# Substitutions in an antibody Fv against a hydrocarbon binding protein

The target, a hydrocarbon binding protein from Bacilli: MAFLMQDNFYELANADKQPKSTLAVALIRDALLPEILGADNNILYWAGKRLARNFPIAKDEEIPVFFEQADWGELKRIKSKKDQQYFQLTGDVVKMRQKLNPKSEFLLEAGFLAETIQNQLGFITEVVIDKKTHDSVTFLAQIDPKDAIDLDSVDERKPLTIEPLSLDVADEPEAEENDKA

The starting antibody Fv: VH: QVQLVQSGAEVKKPGASVKVSCKASGYDLMFSELHWVRQAPGQGLEWMGTIRFQSVYKNYAQKFQGRVSMTRDTSTSTVYMELSSLRYEDTAVYYCARTPSWFARDVSSPSSDKLDYWGQGTLVTVSS VL: QSVLTQPASVSGSPGQSITISCTGTSSDPGKYTFLSWYQQHPGKAPKLMIYEDKKRPSGVSSRFSGSKSGNTASLTISGLQAEDEADYYCFSDLGSIYYVFGGGTKLTVL

Structure prediction before any mutation:
């Protein structure tokens, strides 16, 4: 089944910054989807990869902004060891989903992250859950530098135009200058 | 030792195309972004676009959309910038420059603005 | 057209401090938007002096410092020397749309 989306889907959906209903999102993500998918949640990982192909993010610093705008949580790269990259997801939505079900999955986010990094770097990338706590999820992105994607088989895509939503936190005034040289 | 070595000077007629090469040595460019920047005589620096060596993404300045194409050859560690439909005002020195490896970026700071190594420049002259 | 505005020229005497400004029409101070400074001597490629608003790469003198407040960034050169005479450019990643150089500032050392 092919999905047809308008070119400005992201801008339209993101233009009205209405408060989100926690129950509305939880009914879809944490009640309905598990019921439809049954015991095998692996399809959510692949769905996340497909979602990333429809919402292409060209710059690594824009990934956390997308996660925030999609209300998936606050994403931060916490460790970088060449082909092993660690990302931590936190925030109220993460806490709530784990409160609803301590066994809650984060495979959609993992698949999205894997495909996004793979397209940004050009090498096969998979993401696994490294650690879960009651208020965080840590992803391990494993990049295979020996397994390059075939760029001739991939159409050039226009990446999303992502506008930051939380820039007005630049308080103040003067942060003390760091002149370590 | 990192080096970016560019192809030699070119003279072209209006309406032609030019293809400038930038070859990397002494560094793994597979995970770095390469930027193309030009400078017309007596003028400032002008950003043209960027390509990551293996990435599916390329980002071109709006001014050059439709005229610029950036490609790569993994076997020779070389990136190319091609500018078509040349005009007299395209006469300039064309530079390639790189950012640090994606893996070497600070975990708190991606350093996307850090053009730390530059090629020697390639003079392209457009004249009839 | 450049969206980063720099003065066309500045001058100073040896030993003085000077500041070169770089002002944007729109500031995007998010964690992924940064500004860098480049020095260019005649006939040579630009050299990175400051990145991420205020960080110095290895090998750049501590006489060079950067700061950013609101939509204005500044490059300060203390203890001015004859070798500092060059053109200076700011460069910014202005989010997902594009990168841009400022118009350039010619520093003259008198």
């Amino acid at each position: 089944m092919a999905f047809l989306m308008q070119d400005n889907f992201y801008e339209l959906a993101n233009a009205d910054k209405q408060p989100k209903s926690t129950l509305a999102v939880a009914l879809i993500r944490d009640a309905l989807l598990p019921e439809i998918l049954g015991a095998d949640n692996n399809i959510l990982y692949w769905a996340g990869k497909r979602l990333a192909r429809n919402f292409p993010i060209a710059k690594d610093e824009e990934i956390p902004v997308f996660f925030e705008q999609a209300d998936w949580g606050e994403l931060k790269r916490i460790k970088s060891k060449k082909d092993q990259q660690y990302f931590q997801l936190t925030g109220d939505v993460v806490k709530m989903r784990q409160k609803l079900n301590p066994k809650s999955e984060f495979l959609l986010e993992a698949g999205f992250l894997a495909e996004t990094i793979q397209n940004q770097l050009g090498f096969i990338t998979e993401v696994v859950i490294d650690k879960k706590t009651h208020d965080s999820v840590t992803f391990l992105a494993q990049i295979d530098p020996k397994d390059a994607i075939d760029l001739d088989s991939v159409d050039e895509r226009k990446p999303l135009t992502i506008e930051p939503l939380s820039l007005d936190v630049a308080d103040e005034p003067e942060a003390e200058e760091n002149d370590k040289a | 030792q990192v080096q970016l070595v560019q192809s030699g000077a070119e003279v072209k007629k209006p309406g032609a195309s030019v293809k400038v090469s930038c070859k990397a040595s002494g560094y793994d460019l597979m995970f770095s972004e390469l930027h193309w920047v030009r400078q017309a005589p007596g003028q400032g620096l002008e950003w043209m676009g960027t390509i990551r060596f293996q990435s599916v993404y390329k980002n071109y300045a709006q001014k050059f959309q439709g005229r610029v194409s950036m490609t790569r050859d993994t076997s020779t560690s070389t990136v190319y910038m091609e500018l078509s439909s040349l005009r007299y005002e395209d006469t300039a020195v064309y530079y390639c420059a790189r950012t640090p490896s994606w893996f070497a970026r600070d975990v708190s700071s991606p350093s996307s603005d850090k053009l730390d190594y530059w090629g020697q420049g390639t003079l392209v002259t457009v004249s009839s | 057209q450049s969206v980063l505005t720099q003065p066309a020229s500045v001058s100073g005497s040896p030993g003085q401090s000077i500041t070169i400004s770089c002002t944007g029409t729109s500031s995007d101070p998010g964690k992924y938007t940064f500004l860098s400074w480049y020095q260019q001597h005649p006939g040579k490629a630009p050299k990175l002096m400051i990145y991420e608003d205020k960080k110095r790469p290895s090998g750049v003198s501590s006489r060079f410092s950067g700061s950013k407040s609101g939509n204005t960034a500044s490059l300060t050169i203390s203890g001015l020397q004859a070798e500092d005479e060059a053109d200076y450019y700011c460069f910014s990643d202005l989010g997902s749309i594009y990168y841009v150089f400022g118009g350039g500032t010619k520093l003259t050392v008198l």

Numbering runs sequentially along each chain. Initially, heavy-chain CDR-H1 and CDR-H2 meet the target around N119 to F123, CDR-H3 reaches target D60, E61 and the strand from R77 to S80, and light-chain CDR-L3 lies near target K59.

Every structure and binding effect here is a computed estimate, not a measurement. Each design is compared with the parent sequence, the best so far.

## Heavy-chain V56S

Heavy-chain V56 packs against target N119 and V154 and shares a backbone hydrogen bond with N119. Is V56S predicted to give the target a stronger partner than the parent sequence?

Result: No, a weaker one. No reliable pose emerges. Serine keeps the backbone groups, so the loss probably reflects valine's missing nonpolar bulk.

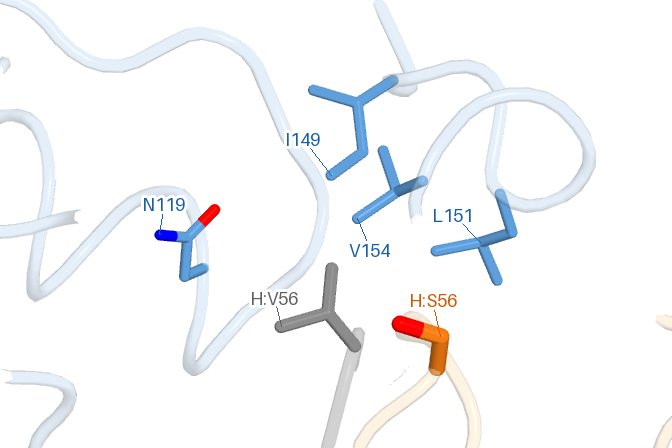
Heavy-chain V56S overlaid on the parent's pose near target N119 and V154, with the old side chain gray, the new one orange and target residues blue. In every panel, a dashed line is a polar contact in that particular model; the description keeps to bonds found in a majority of the models.

## Heavy-chain Y57W

Heavy-chain Y57 rests against target P56, I57, A58, N119, Q120 and P159, hydrogen bonding to the I57 backbone. Which way does predicted affinity move with Y57W?

Result: Nowhere; it stays about level. Tryptophan retains only P56, N119 and P159. The pose shifts, and heavy-chain V56 loses target N119 while heavy-chain W102 gains target F87 and Q120, perhaps compensating.

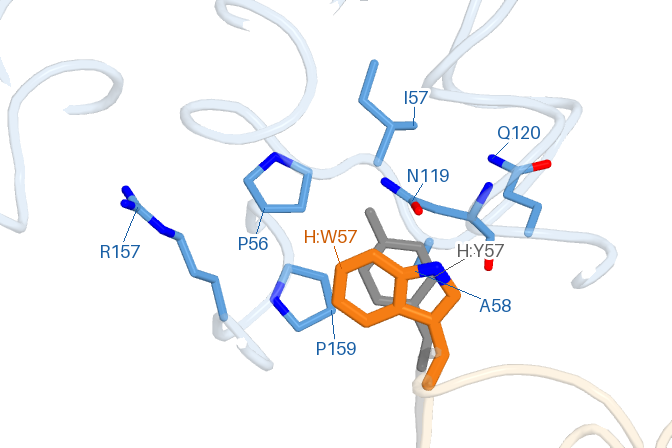
Heavy-chain Y57W beside target P56, N119 and P159.

## Heavy-chain F103P and light-chain S96T

Heavy-chain F103 contacts target K82, D83, L121 and I143, and its backbone bonds to S80. Light-chain S96 hydrogen bonds to target E62 and I162. Is this variant predicted to bind worse than the parent sequence?

Result: Yes, far worse, with no dependable pose. Proline lacks an amide hydrogen and restricts the backbone, so it may distort CDR-H3, though S96T could contribute.

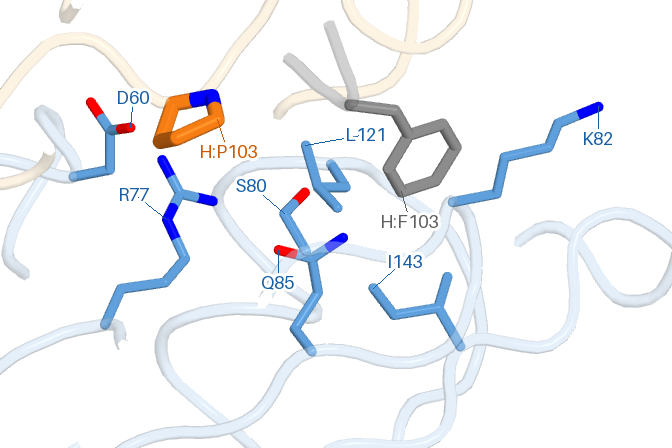
Heavy-chain F103P overlaid on the parent's pose near target S80, K82 and L121.

## Heavy-chain F103L and L115F

Heavy-chain F103 lies between target K82, D83, L121 and I143, while heavy-chain L115 has no lasting target contact. Are these substitutions expected to give the target a stronger partner?

Result: Yes, a stronger one, which becomes the parent sequence. Heavy-chain L103 packs against target Q85 and L121, and F115 stays off the target. In the shifted pose, heavy-chain W102 gains target F87 and Q120, and heavy-chain R105 bonds to target R77. Leucine may fit better, but Y57W brings those same neighboring contacts without benefit, and L115F could act indirectly.

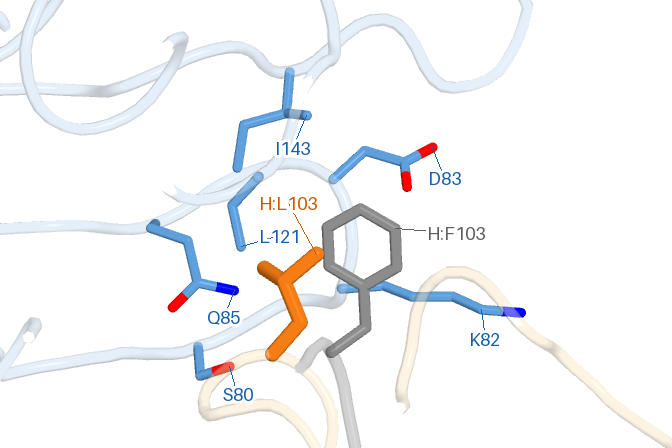
Heavy-chain F103L beside target K82, Q85, L121 and I143.

## Light-chain K54R

Light-chain K54, in CDR-L2, makes no persistent target contact. In which direction does K54R move the computed affinity?

Result: Neither; it stays roughly put. Arginine keeps the charge and likewise finds no steady partner, which probably explains the tie.

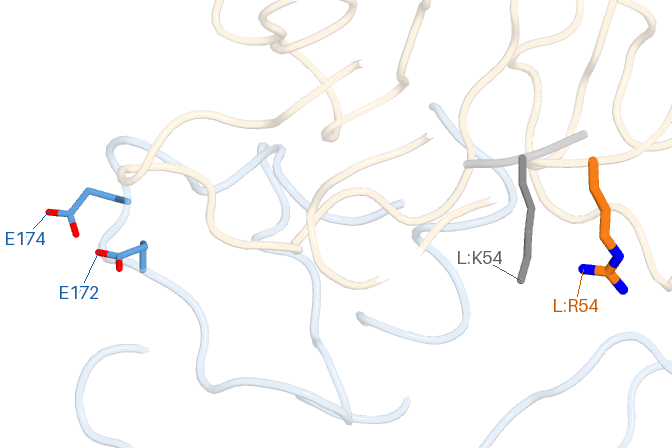
Light-chain K54R with target E172 and E174.

## Light-chain T33I and S58P

Neither light-chain T33 nor S58 touches the target consistently. Is this variant modelled as a worse binder than the parent sequence?

Result: No, it is about equivalent. Light-chain I33 only grazes target P164, and light-chain P58 stays clear. CDR-L3 loses contacts with target K59 and E62, suggesting that these matter little.

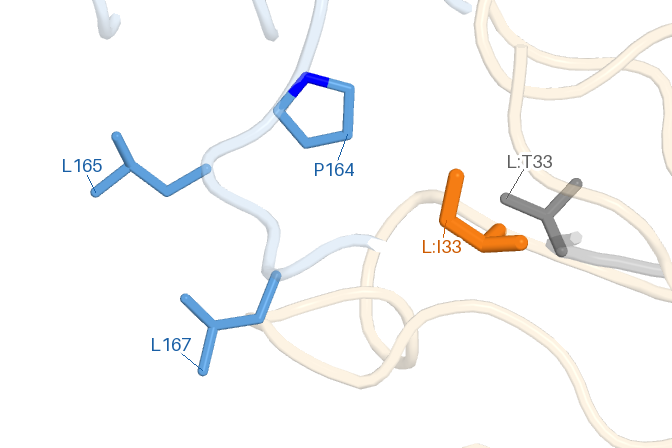
Light-chain T33I near target P164.

## Heavy-chain F53G and S55T with light-chain G95H

Heavy-chain F53 brushes target L151, heavy-chain S55 hydrogen bonds to the backbone of target N119 and Q120, and the light-chain G95 backbone bonds to target K59. Do these substitutions give the target a stronger predicted partner?

Result: No, a much weaker one, without a trustworthy pose. Threonine's extra methyl may crowd the target backbone, but removing the phenylalanine ring or replacing a flexible glycine could also disturb the loops.

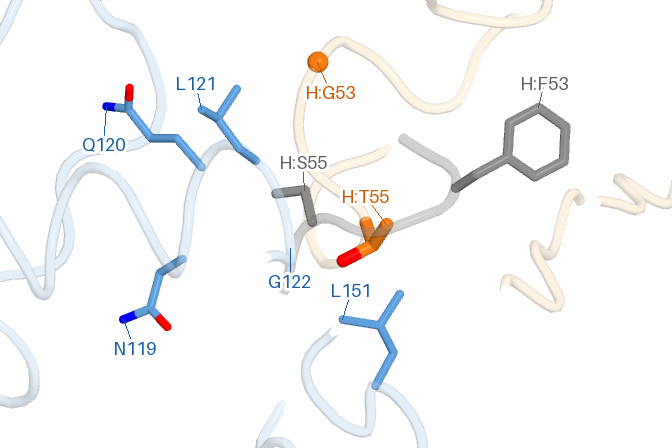
Heavy-chain S55T and F53G near target N119, Q120 and L151.

## Heavy-chain S55G

Heavy-chain S55 hydrogen bonds to the backbone of target N119 and Q120. Where does predicted affinity go with S55G?

Result: Upward, and the substitution is carried forward. Glycine gives up those bonds and lightly touches target N119 to G122 and L151. As the pose adjusts, heavy-chain R52 packs against target Q120 and heavy-chain Q54 bonds to the target G122 backbone. Having no side chain probably lets CDR-H2 settle more comfortably.

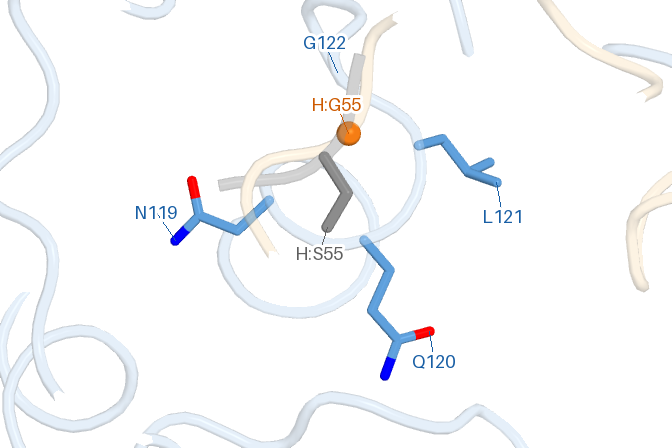
Heavy-chain S55G beside target N119 to G122.

## Heavy-chain R52Q and Q54R with light-chain Y98F

Heavy-chain R52 packs against target Q120 and bonds to its backbone. Heavy-chain Q54 bonds to the backbone of target G122 and I149 and contacts F123, A148 and L151. Light-chain Y98 has no steady contact. Is this variant predicted to bind worse?

Result: No, better, and all three substitutions enter the parent sequence. Heavy-chain Q52 still meets target Q120 but bonds to the A58 backbone. Heavy-chain R54 keeps only target F123, and light-chain F98 remains uninvolved. The contacts do not explain the gain, and no substitution can be credited alone.

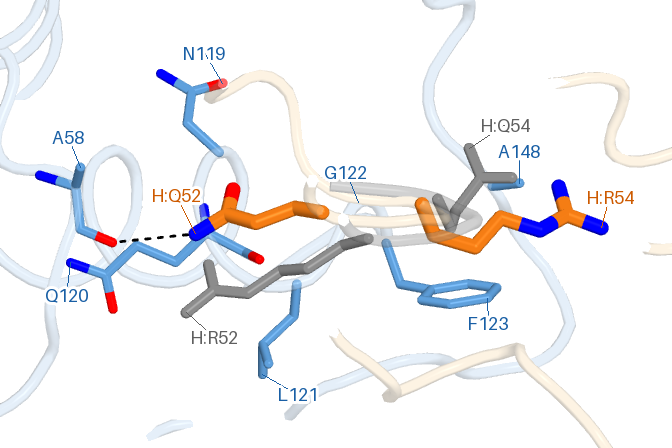
Heavy-chain R52Q and Q54R near target A58, Q120 and F123.

## Heavy-chain E33R

Heavy-chain E33, in CDR-H1, has no stable target contact. Is E33R expected to make a stronger partner for the target?

Result: No, a weaker one. Arginine packs against target K59 and forms salt bridges with D60 and E61, but the pose moves, and heavy-chain W102 loses target Q85, I117 and its Q120 hydrogen bond. Displacing the tryptophan plausibly costs more than the charge pairs return.

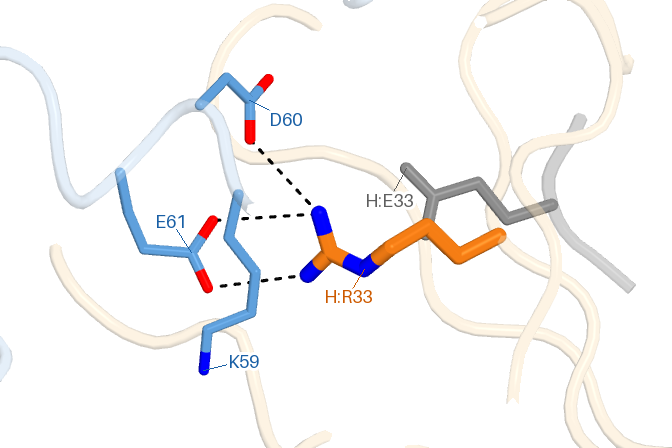
Heavy-chain E33R beside target K59, D60 and E61.

## Heavy-chain Q52R and light-chain G95F

Heavy-chain Q52 bonds to the target A58 backbone and contacts Q120, while light-chain G95 now lacks a steady partner. Which way do these substitutions move the modelled affinity?

Result: Downward. Heavy-chain R52 bonds to the backbone of both target A58 and Q120, and light-chain F95 meets target P164. These added contacts leave the decline unexplained, and either substitution could be responsible.

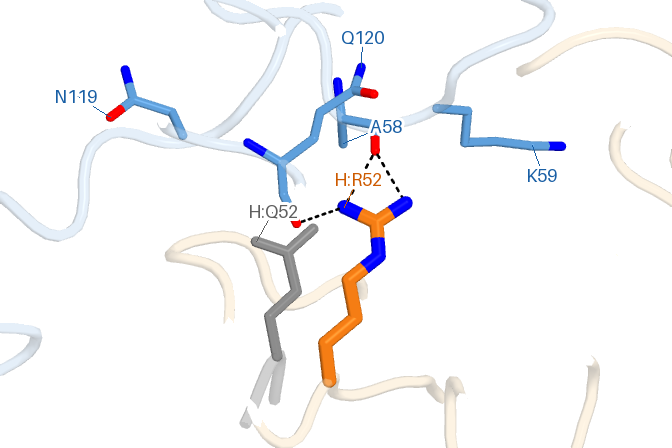
Heavy-chain Q52R near target A58 and Q120.

## Heavy-chain E33R and Q52R

Heavy-chain E33 sits off the target, and heavy-chain Q52 touches target A58 and Q120. Is the double-arginine variant predicted to bind worse than the parent sequence?

Result: Yes, worse. Both arginines form salt bridges with target D60, and heavy-chain R33 also pairs with target E61. Heavy-chain W102 again loses target Q85 and I117, suggesting the same cost as with E33R alone.

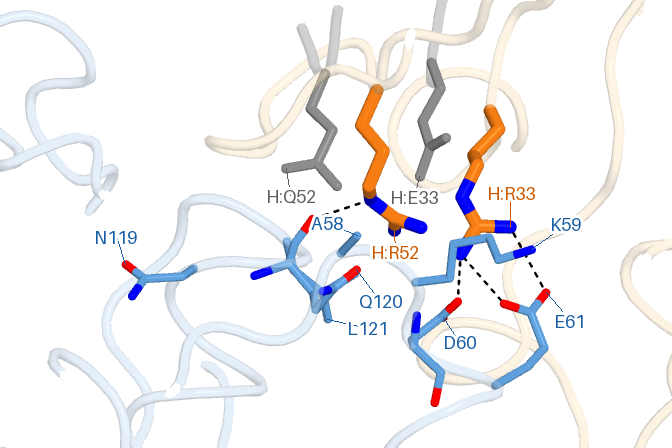
Heavy-chain E33R and Q52R near target D60, E61 and Q120.

## Heavy-chain Y57I and S111R

Heavy-chain Y57 spans target P56 to A58, N119, Q120 and P159. Heavy-chain S111 hydrogen bonds to target E61. Does this pair give the target a stronger computed partner?

Result: No, a weaker one. The isoleucine reaches only target A58, and the arginine touches target E61 without a salt bridge. Since tryptophan is tolerated at heavy-chain 57, a broad ring probably matters there, although the lost serine bond may also count.

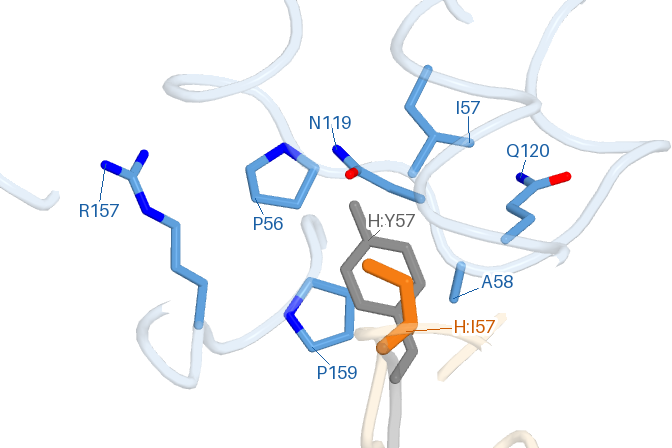
Heavy-chain Y57I near target P56, A58, N119 and P159.

## Heavy-chain G55E and S101L

Heavy-chain G55 skims target N119 to G122 and L151, and heavy-chain S101 just reaches target L121. In which direction does predicted affinity move with these substitutions?

Result: Sharply downward, and no credible pose is found. Glutamate probably crowds a spot where glycine outperforms even serine, but the bulkier leucine may also interfere.

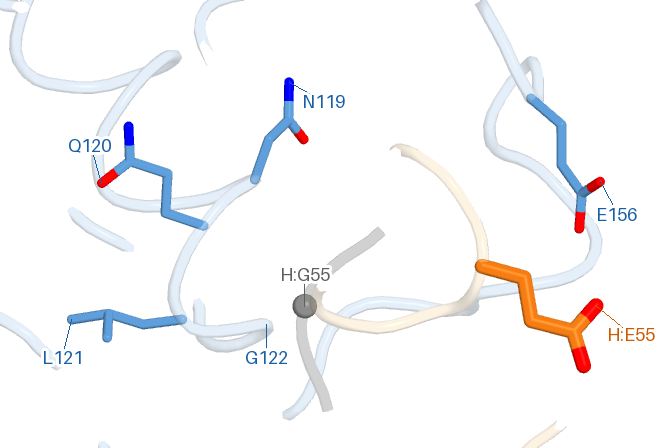
Heavy-chain G55E overlaid on the parent's pose near target N119 to G122.

## Heavy-chain L103E and S111D

Heavy-chain L103 packs against target Q85 and L121, and heavy-chain S111 bonds to target E61. Is this variant expected to bind worse than the parent sequence?

Result: Yes, far worse. The glutamate touches only target K82, the aspartate loses target E61, and heavy-chain W102 loses contacts with target R77, F87 and Q120. Lost nonpolar packing and repulsion from target E61 are both plausible causes.

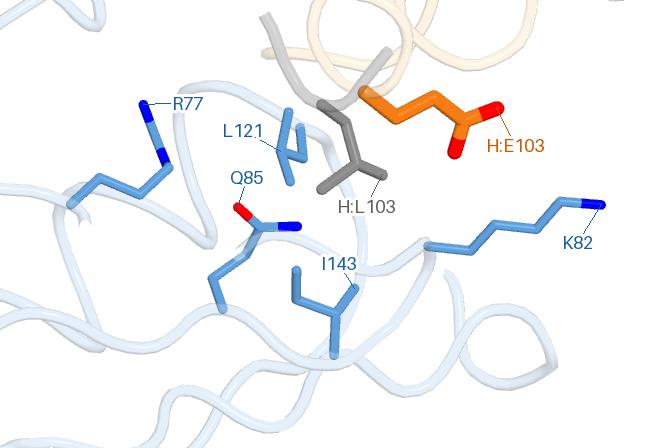
Heavy-chain L103E near target K82, Q85 and L121.

## The resulting Fv and what the target favors

The best design carries heavy-chain R52Q, Q54R, S55G, F103L and L115F with light-chain Y98F. It is predicted, with a confident interface, to bind far better than the starting Fv.

Its sequence: VH: QVQLVQSGAEVKKPGASVKVSCKASGYDLMFSELHWVRQAPGQGLEWMGTIQFRGVYKNYAQKFQGRVSMTRDTSTSTVYMELSSLRYEDTAVYYCARTPSWLARDVSSPSSDKFDYWGQGTLVTVSS VL: QSVLTQPASVSGSPGQSITISCTGTSSDPGKYTFLSWYQQHPGKAPKLMIYEDKKRPSGVSSRFSGSKSGNTASLTISGLQAEDEADYYCFSDLGSIFYVFGGGTKLTVL

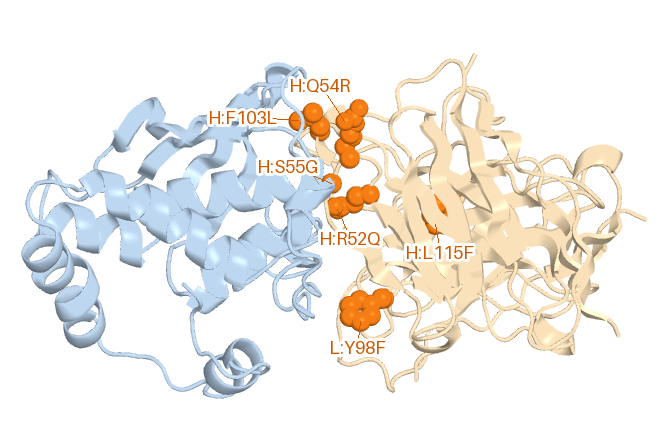
The final complex, with the target pale blue, the binder pale orange and side chains that differ from the start as orange spheres.

The predictions favor an interface carried by the heavy chain. In CDR-H2, they favor glycine at 55, nonpolar valine at 56 against target N119 and V154, and an aromatic ring at 57 over target P56 and P159. Glutamine at heavy-chain 52 looks preferable to arginine, though it is never compared alone.

In CDR-H3, the favored arrangement seats W102 against target Q85, F87, I117 and L121, with nonpolar leucine beside it at 103. Heavy-chain R105 pairs with target D60, and serine at heavy-chain 111 bonds to target E61. Heavy-chain M30 and F31 cover target F123, while the light-chain substitutions at 33, 54 and 58 make little predicted difference.

The predictions argue against serine at heavy-chain 56 and against arginine at heavy-chain 33, whose salt bridges come with a displaced W102. Less certainly, because those substitutions come in combinations, they discourage bulk at heavy-chain 55, proline or glutamate at 103, and charge at 111.